# A minibinder for a Rhizobium BON domain

A lone cysteine sits in a strand near the C-terminus of the target, a BON domain-containing protein from Rhizobium. A 75-residue minibinder was mutated against this protein in steps, each made from the running best and compared with it. All structures and changes in binding described here were computed, and none was measured.

Target sequence: MFMSILPAGGIVGAQMAGLRAAVSSAIAYAAGLEDARISVTEDSGVIYLDGSAPSLRVLETAIGVARDIAGNAICNRIEPAY

Starting binder: SIRRRILIRLIINSLVGTDEEIEKVRKLAEKIPVEKLKEIYEEIKKEIRKGPPSFEEYQKLKEETIKELEELASN

Folding the sequences together gives this model.
Amino acid sequence: MFMSILPAGGIVGAQMAGLRAAVSSAIAYAAGLEDARISVTEDSGVIYLDGSAPSLRVLETAIGVARDIAGNAICNRIEPAY
Amino acid sequence: SIRRRILIRLIINSLVGTDEEIEKVRKLAEKIPVEKLKEIYEEIKKEIRKGPPSFEEYQKLKEETIKELEELASN
């Protein structure tokens, strides 16, 4: 049985990569976000939302989806395009 | 006004806080003139556009914004 010694950042990094992927998938499939162009990235323990939203409703839907998964580790940089 | 409600929602969405933080911002912002809310929103946008803030920098921006709202709401 192999137990690798990982730095604490390695474990946190894998957890954040999982959260990034879950947020990205949830946004891609969420009803009402078909017209949004949102990218999801992760850096230093924060999940970044970039892109544009055609309405406040779409913007709030995207943020809500992301918060449901990643909590308050979200930085919203989505541009309102309205 | 509709403009006030939109600005409040934009500020809340830019800070992405806990439910407690969101409710606090909402209650404070209702007491603040719309022109001041616009200034606050524009300052938040400038800060997050400079580059990706670290988690600590983002939490500090959130705390400073709530403190400013508290000061403005208390006259």

## Helix 4 and scattered binder positions

Step 1 made Q59H in the binder's helix 4. The starting design had no reliable pose, so its residues had no assignable contacts. With histidine there, the binder ended up with about the same predicted binding. Its placement remained uncertain.

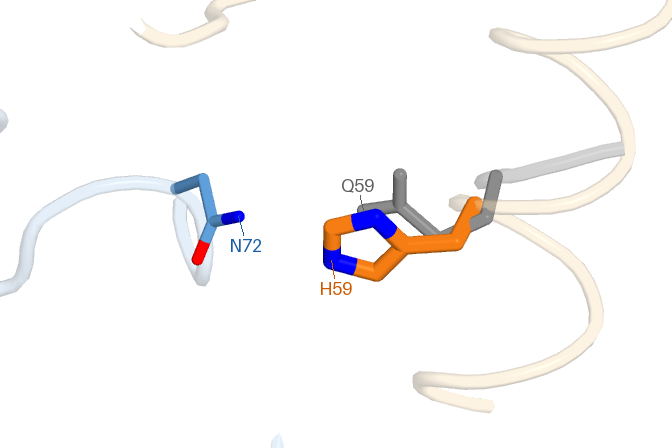
Q59H near target Asn72, with the old side chain gray, the new one orange and target residues blue. The close-ups each come from a single predicted structure, whose polar contacts are dashed; the text goes by what most predictions agree on, which may be fewer bonds.

Step 2, R9K/L10F/T18M/P52F, altered helix 1 and two loops. Once these mutations were made, the binder was predicted to grip more loosely than the running best. No dependable pose emerged to explain why.

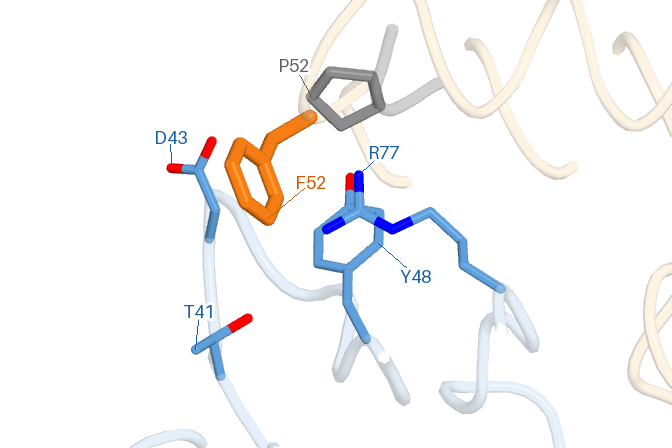
P52F with target Thr41, Asp43, Tyr48 and Arg77.

Step 3, L10F/V16R/S54T/Q59F, put phenylalanines in helices 1 and 4 and changed two loop residues. With these installed, the model proved an inferior binder. It too lacked a settled pose, and no single mutation could be blamed.

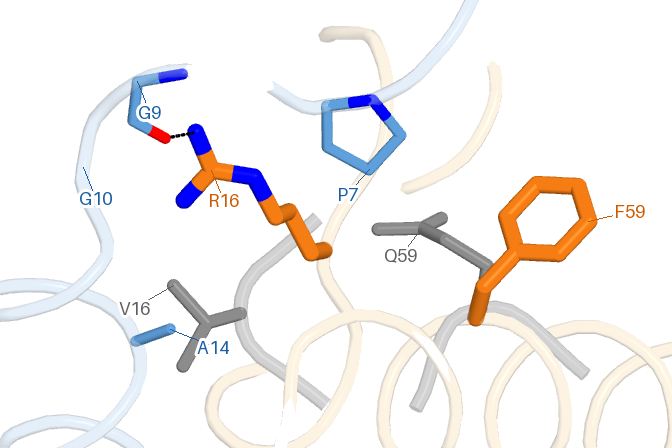
V16R and Q59F with target Pro7, Gly9, Gly10 and Ala14, the old binder laid onto the new pose.

Step 4, D19E, lengthened an acidic side chain in helix 2. It had no appreciable effect on predicted binding, and the pose stayed unresolved.

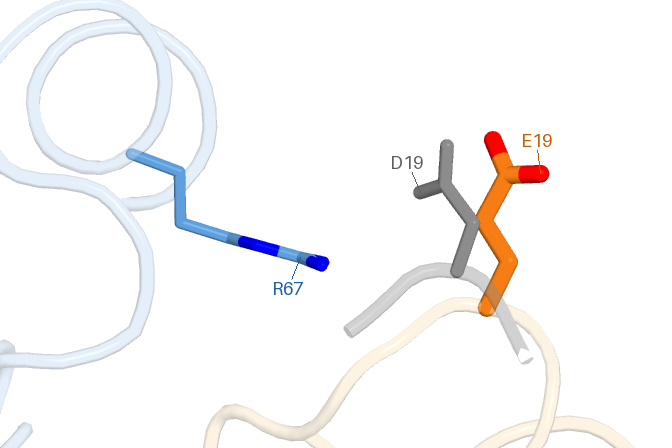
D19E with target Arg67.

Step 5, Y58F, removed a hydroxyl from helix 4. Against the running best, it likely tied on computed binding, again without defining an interface.

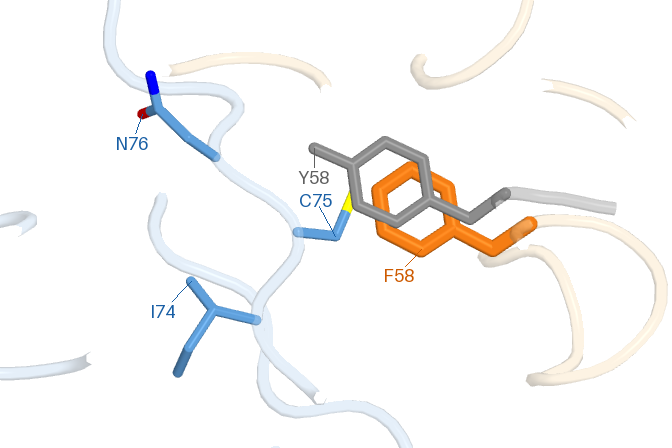
Y58F with target Ile74, Cys75 and Asn76.

Step 6 returned to the binder's Gln59 with Q59D. Predicted binding ended up much as before. Like histidine, an acid there failed to anchor the binder.

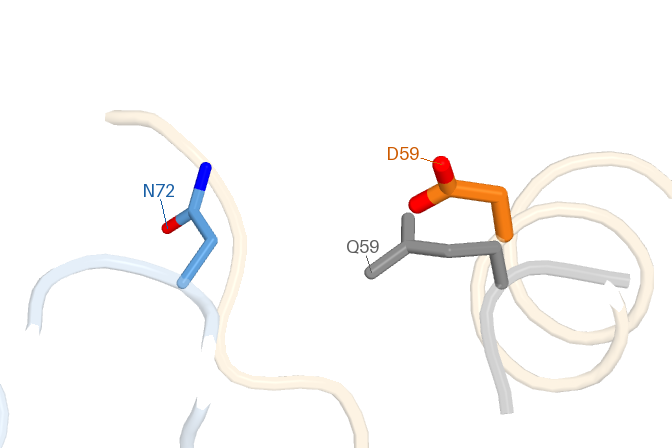
Q59D with target Asn72.

Step 7, L10A/G17R/D19V/I48L, touched the first three helices and the first loop. The modelled grip became looser, with no trustworthy contacts to account for it. The starting design remained the running best.

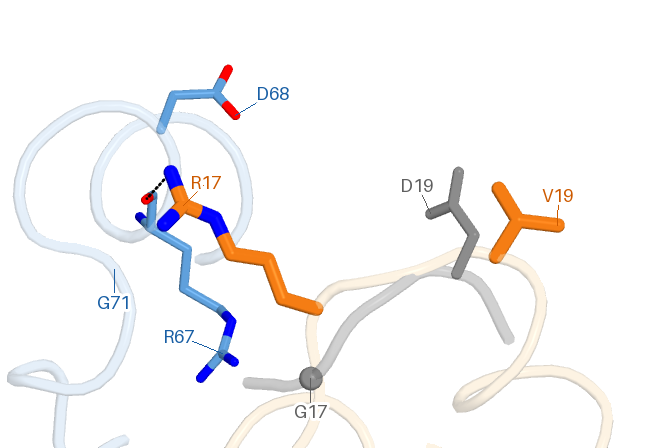
G17R and D19V with target Arg67, Asp68 and Gly71, the old binder laid onto the new pose.

## Helix 1 and the target's helical face

Step 8, N13D, turned an amide in helix 1 into an acid. The variant proved a superior binder in the prediction and became the running best. A credible pose appeared, with Asp13 resting against target Glu60 and Ile63 and its backbone hydrogen-bonded to target Asn76. The acid lay close to the like charge of Glu60, so its contacts did not readily explain the gain.

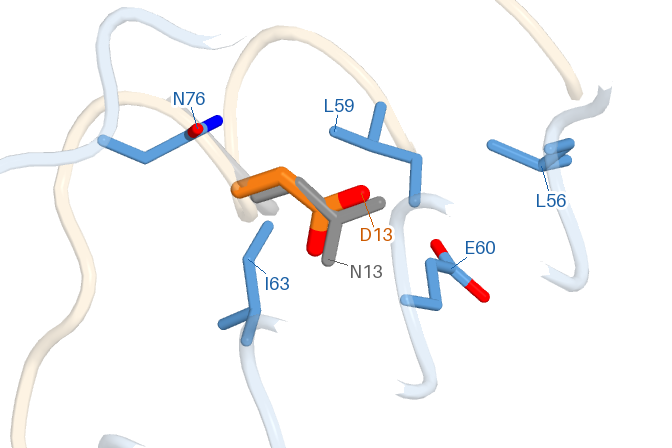
N13D with target Leu59, Glu60, Ile63 and Asn76.

Step 9 made R9E/L10F/F55K/Y58L. Arg9 had formed a salt bridge with target Glu60 and lain against Leu56, while Leu10 only grazed the target. In helix 4, Phe55 had covered target Asn72 and Ala73, and Tyr58 had touched Cys75 and hydrogen-bonded to the Ile74 backbone. The predicted effect was strongly unfavorable, and the pose dissolved. Placing another acid by Glu60 plausibly contributed, though it was not tested alone.

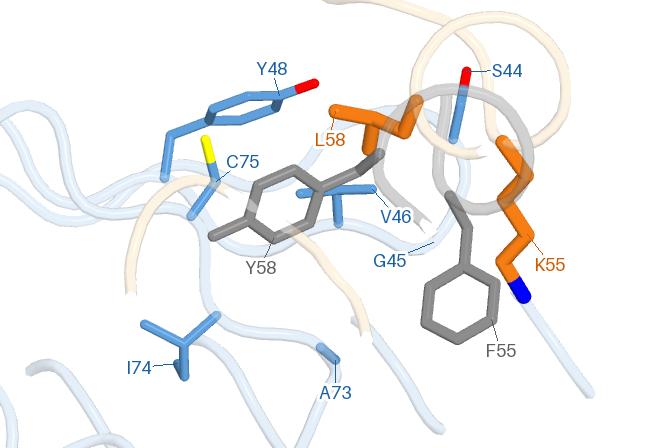
F55K and Y58L with target Val46, Ala73, Ile74 and Cys75.

Step 10, R9L/D13S/I48T/F55I, changed Arg9, Asp13 and Phe55 together with helix 3's Ile48, which had leaned on target Cys75 and Arg77. It likely tied with the running best on modelled binding and was not kept. In a shifted pose, Leu9 met target Leu59, Glu60 and Ile63, Ser13 hydrogen-bonded to Asn76, and helix 1 gained packing on Leu56 and Tyr82. These gains may have offset the lost salt bridge and the first loop's lost contacts with target Arg67 and Ile74.

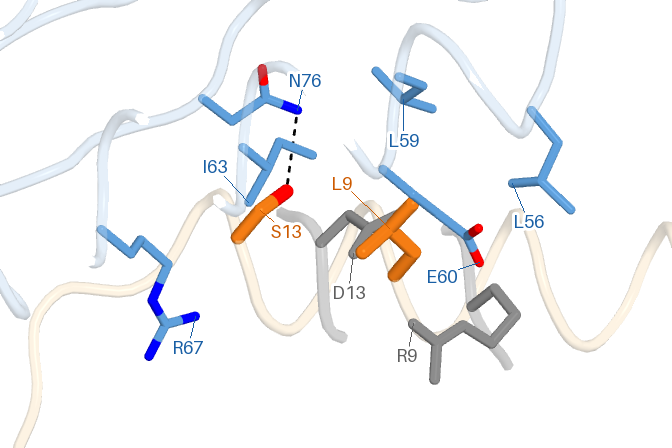
D13S and R9L with target Leu56, Glu60, Ile63 and Asn76.

Step 11, R9V/P52V/Y58Q, replaced Arg9, Tyr58 and the loop residue Pro52, which had rested on target Tyr48. The binder ended up with weaker predicted binding and no clear pose. Valine could not pair with target Glu60 and may have been too short to compensate as leucine perhaps had, but the other mutations could equally have been responsible.

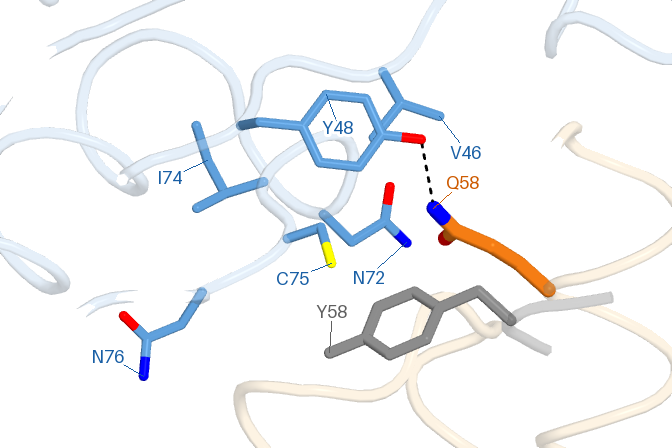
Y58Q with target Val46, Ile74, Cys75 and Asn76.

## Helix 3, the loops and the target's strands

Step 12 made G17D/K45F/I48Y/F55Y. Besides the packing of Ile48 and Phe55, the old residues had supplied a backbone hydrogen bond from Gly17 to target Arg67 and a salt bridge from Lys45 to Glu79. Once they were replaced, the predicted grip was far looser and the pose was lost. Removing the charge pair and crowding the strand with a tyrosine were both possible causes.

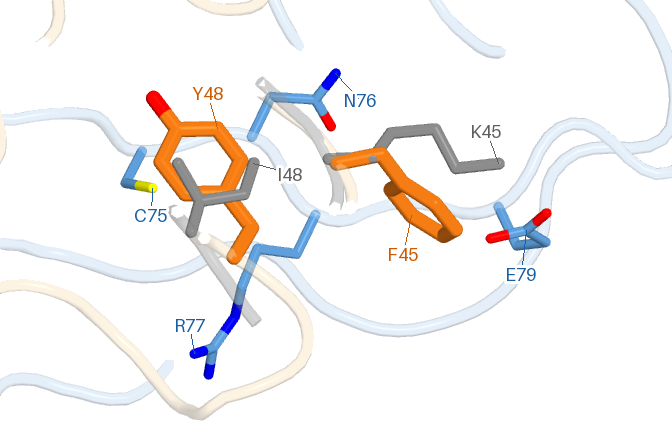
I48Y and K45F with target Cys75, Arg77 and Glu79, the variant laid onto the earlier design's pose.

Step 13, P52K, changed only the proline lying on target Tyr48. With lysine installed, the design proved a far superior binder by computation and was carried forward. Lys52 still lay on the ring, and the backbone of the binder's Gly51 gained a hydrogen bond to target Arg77, although Tyr58 lost its bond to Ile74. Releasing the proline may have let the loop settle, while lysine's long aliphatic stem preserved the packing.

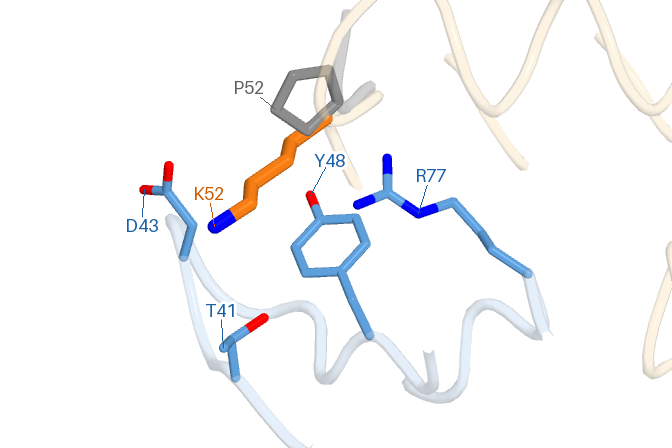
P52K with target Thr41, Asp43, Tyr48 and Arg77.

Step 14 made V16I/K45M/R49Q/P53N. Val16 had nestled against target Ile63, Arg67 and Ile74, and Pro53 against Tyr48. Lys45 and Arg49 had both paired with target Glu79, and Arg49 had also held Arg77. The mutations were predicted to be highly unfavorable and left no reliable pose. Neutralizing both partners of Glu79 was a plausible cause, though not an isolated one.

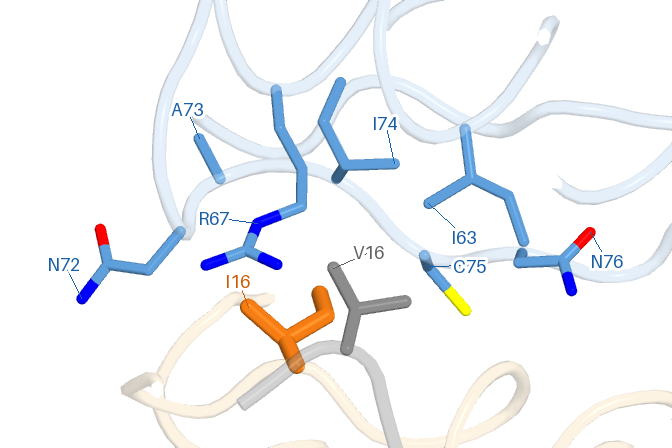
V16I with target Ile63, Arg67 and Ile74, the variant laid onto the earlier design's pose.

Step 15, T18F/I48S/Y58L, replaced Thr18, which had just brushed target Arg67, and Ile48 and Tyr58, which had both touched Cys75. Against the running best it likely won on modelled binding, and it was adopted. Phe18 made only glancing contacts, Ser48 kept the backbone hydrogen bond to target Arg77, and Leu58 stayed on Cys75. Packing was lost at binder positions 16, 48 and 53, so the contacts left the gain unexplained. Y58L, also present in step 9, was evidently tolerable in this setting.

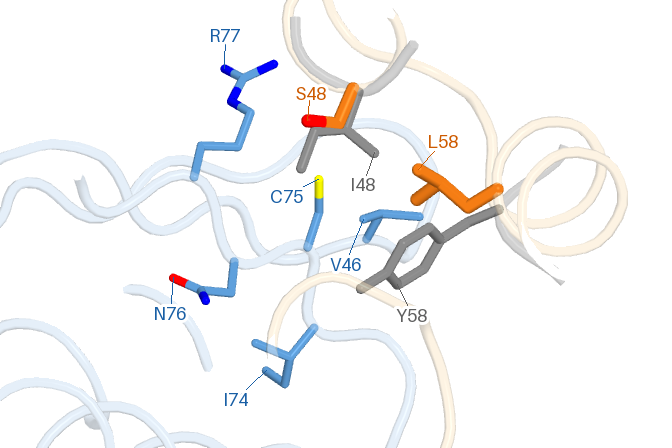
I48S and Y58L with target Val46, Cys75 and Arg77.

## The first loop and the interface margins

Step 16 made L10Q/D13N/V16S/G17L. Leu10 had touched target Pro80, Asp13 still sat beside Glu60, and Val16 and Gly17 were by then scarcely in contact. The binder ended up with better predicted binding and became the running best. Gln10 hydrogen-bonded to target Tyr82, Asn13 to Glu60, Ser16 to Asn72 and the Ile74 backbone, and the Leu17 backbone to Arg67. These polar links and the relief of charge repulsion probably helped together. Asparagine had not secured a pose in the starting design, so its value seemed to depend on context.

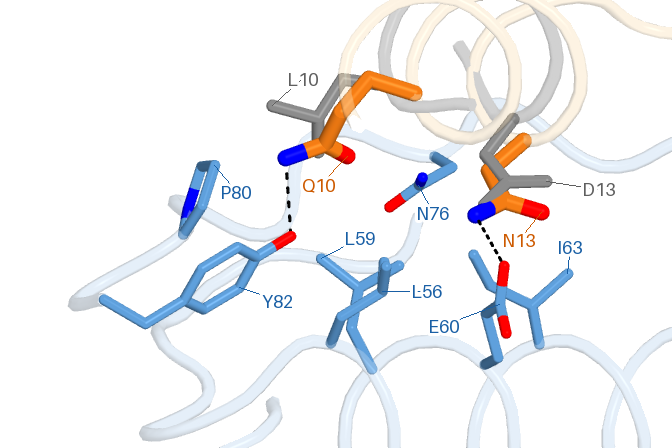
D13N and L10Q with target Glu60, Asn76, Pro80 and Tyr82.

Step 17, E47I, changed a helix 3 residue with no persistent target contact. Once it was made, the computed grip loosened, and the mutation was dropped. Ile47 did not engage the target either, but the links from Lys45 to target Glu79 and from Ser16 to Asn72 disappeared. The effect was presumably indirect, perhaps through the positioning of helix 3.

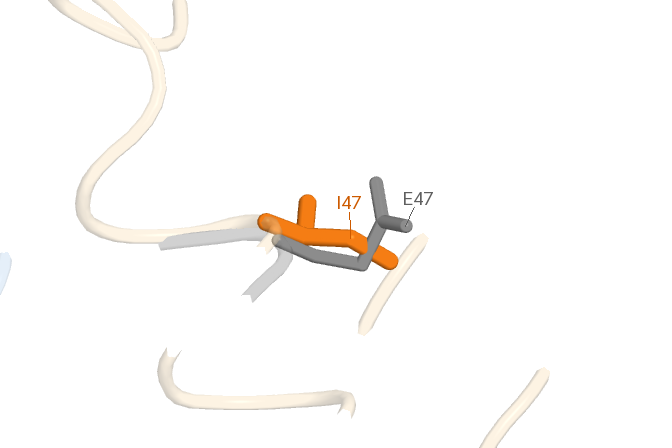
E47I, with no target residue close enough to be drawn.

Step 18, R4Q, altered a helix 1 residue that likewise had no lasting contact. The variant proved an equivalent binder in the model and was not retained. Gln4 stayed clear of the target, and new packing of the binder's Pro53 on target Cys75 brought no evident benefit.

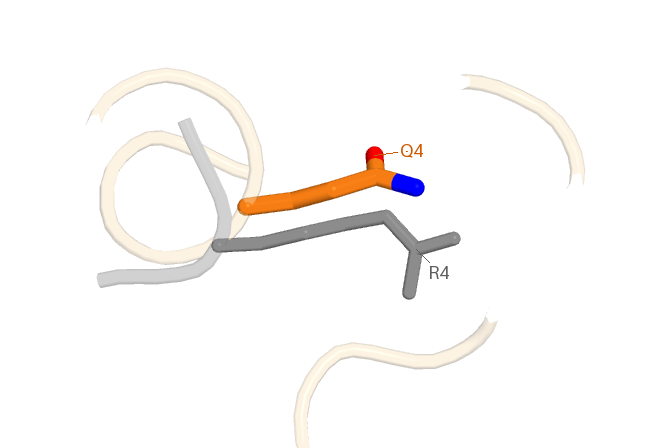
R4Q, with no target residue close enough to be drawn.

## The interface as a whole

The best design came from step 16 and was predicted to bind far better than the start, with a well-defined interface. It carried L10Q/V16S/G17L/T18F/I48S/P52K/Y58L, position 13 having returned to asparagine.

Best binder: SIRRRILIRQIINSLSLFDEEIEKVRKLAEKIPVEKLKEIYEEIKKESRKGKPSFEELQKLKEETIKELEELASN

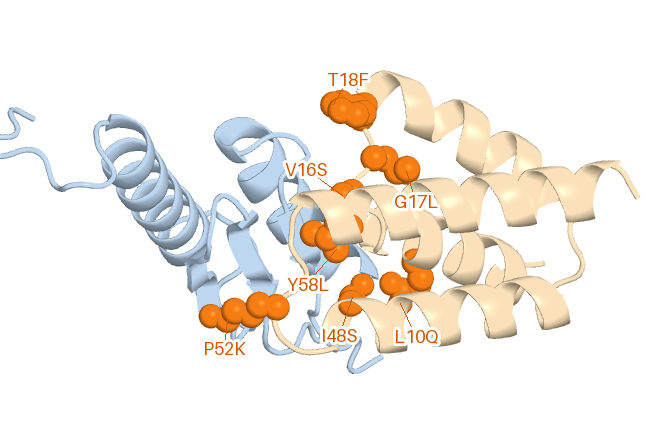
The final complex, with the target pale blue, the binder pale orange and side chains that differ from the start as orange spheres.

The predictions favored charge pairing at the target's exposed side chains: binder Arg9 with Glu60, Asp19 with Arg67, and Lys45 and Arg49 with Glu79. Between these, they favored neutral hydrogen-bonding residues at binder positions 10, 13 and 16, facing target Tyr82, Glu60 and the Ile74 backbone. Binder Phe18, Phe55 and Leu58 supplied hydrophobic cover over target Asn72, Ala73, Val46 and Cys75, while a small serine sufficed at 48. Lysine at 52, lying on target Tyr48 and Asp43, gave the clearest gain from a single mutation, with the neighboring backbone bonded to Tyr48 and Arg77.

The predictions argued against proline at binder position 52 and isoleucine at 47. Less certainly, since these changes came only in combination, they disfavored an acid at 9, an aromatic ring at 48 and the loss of the positive charges facing target Glu79.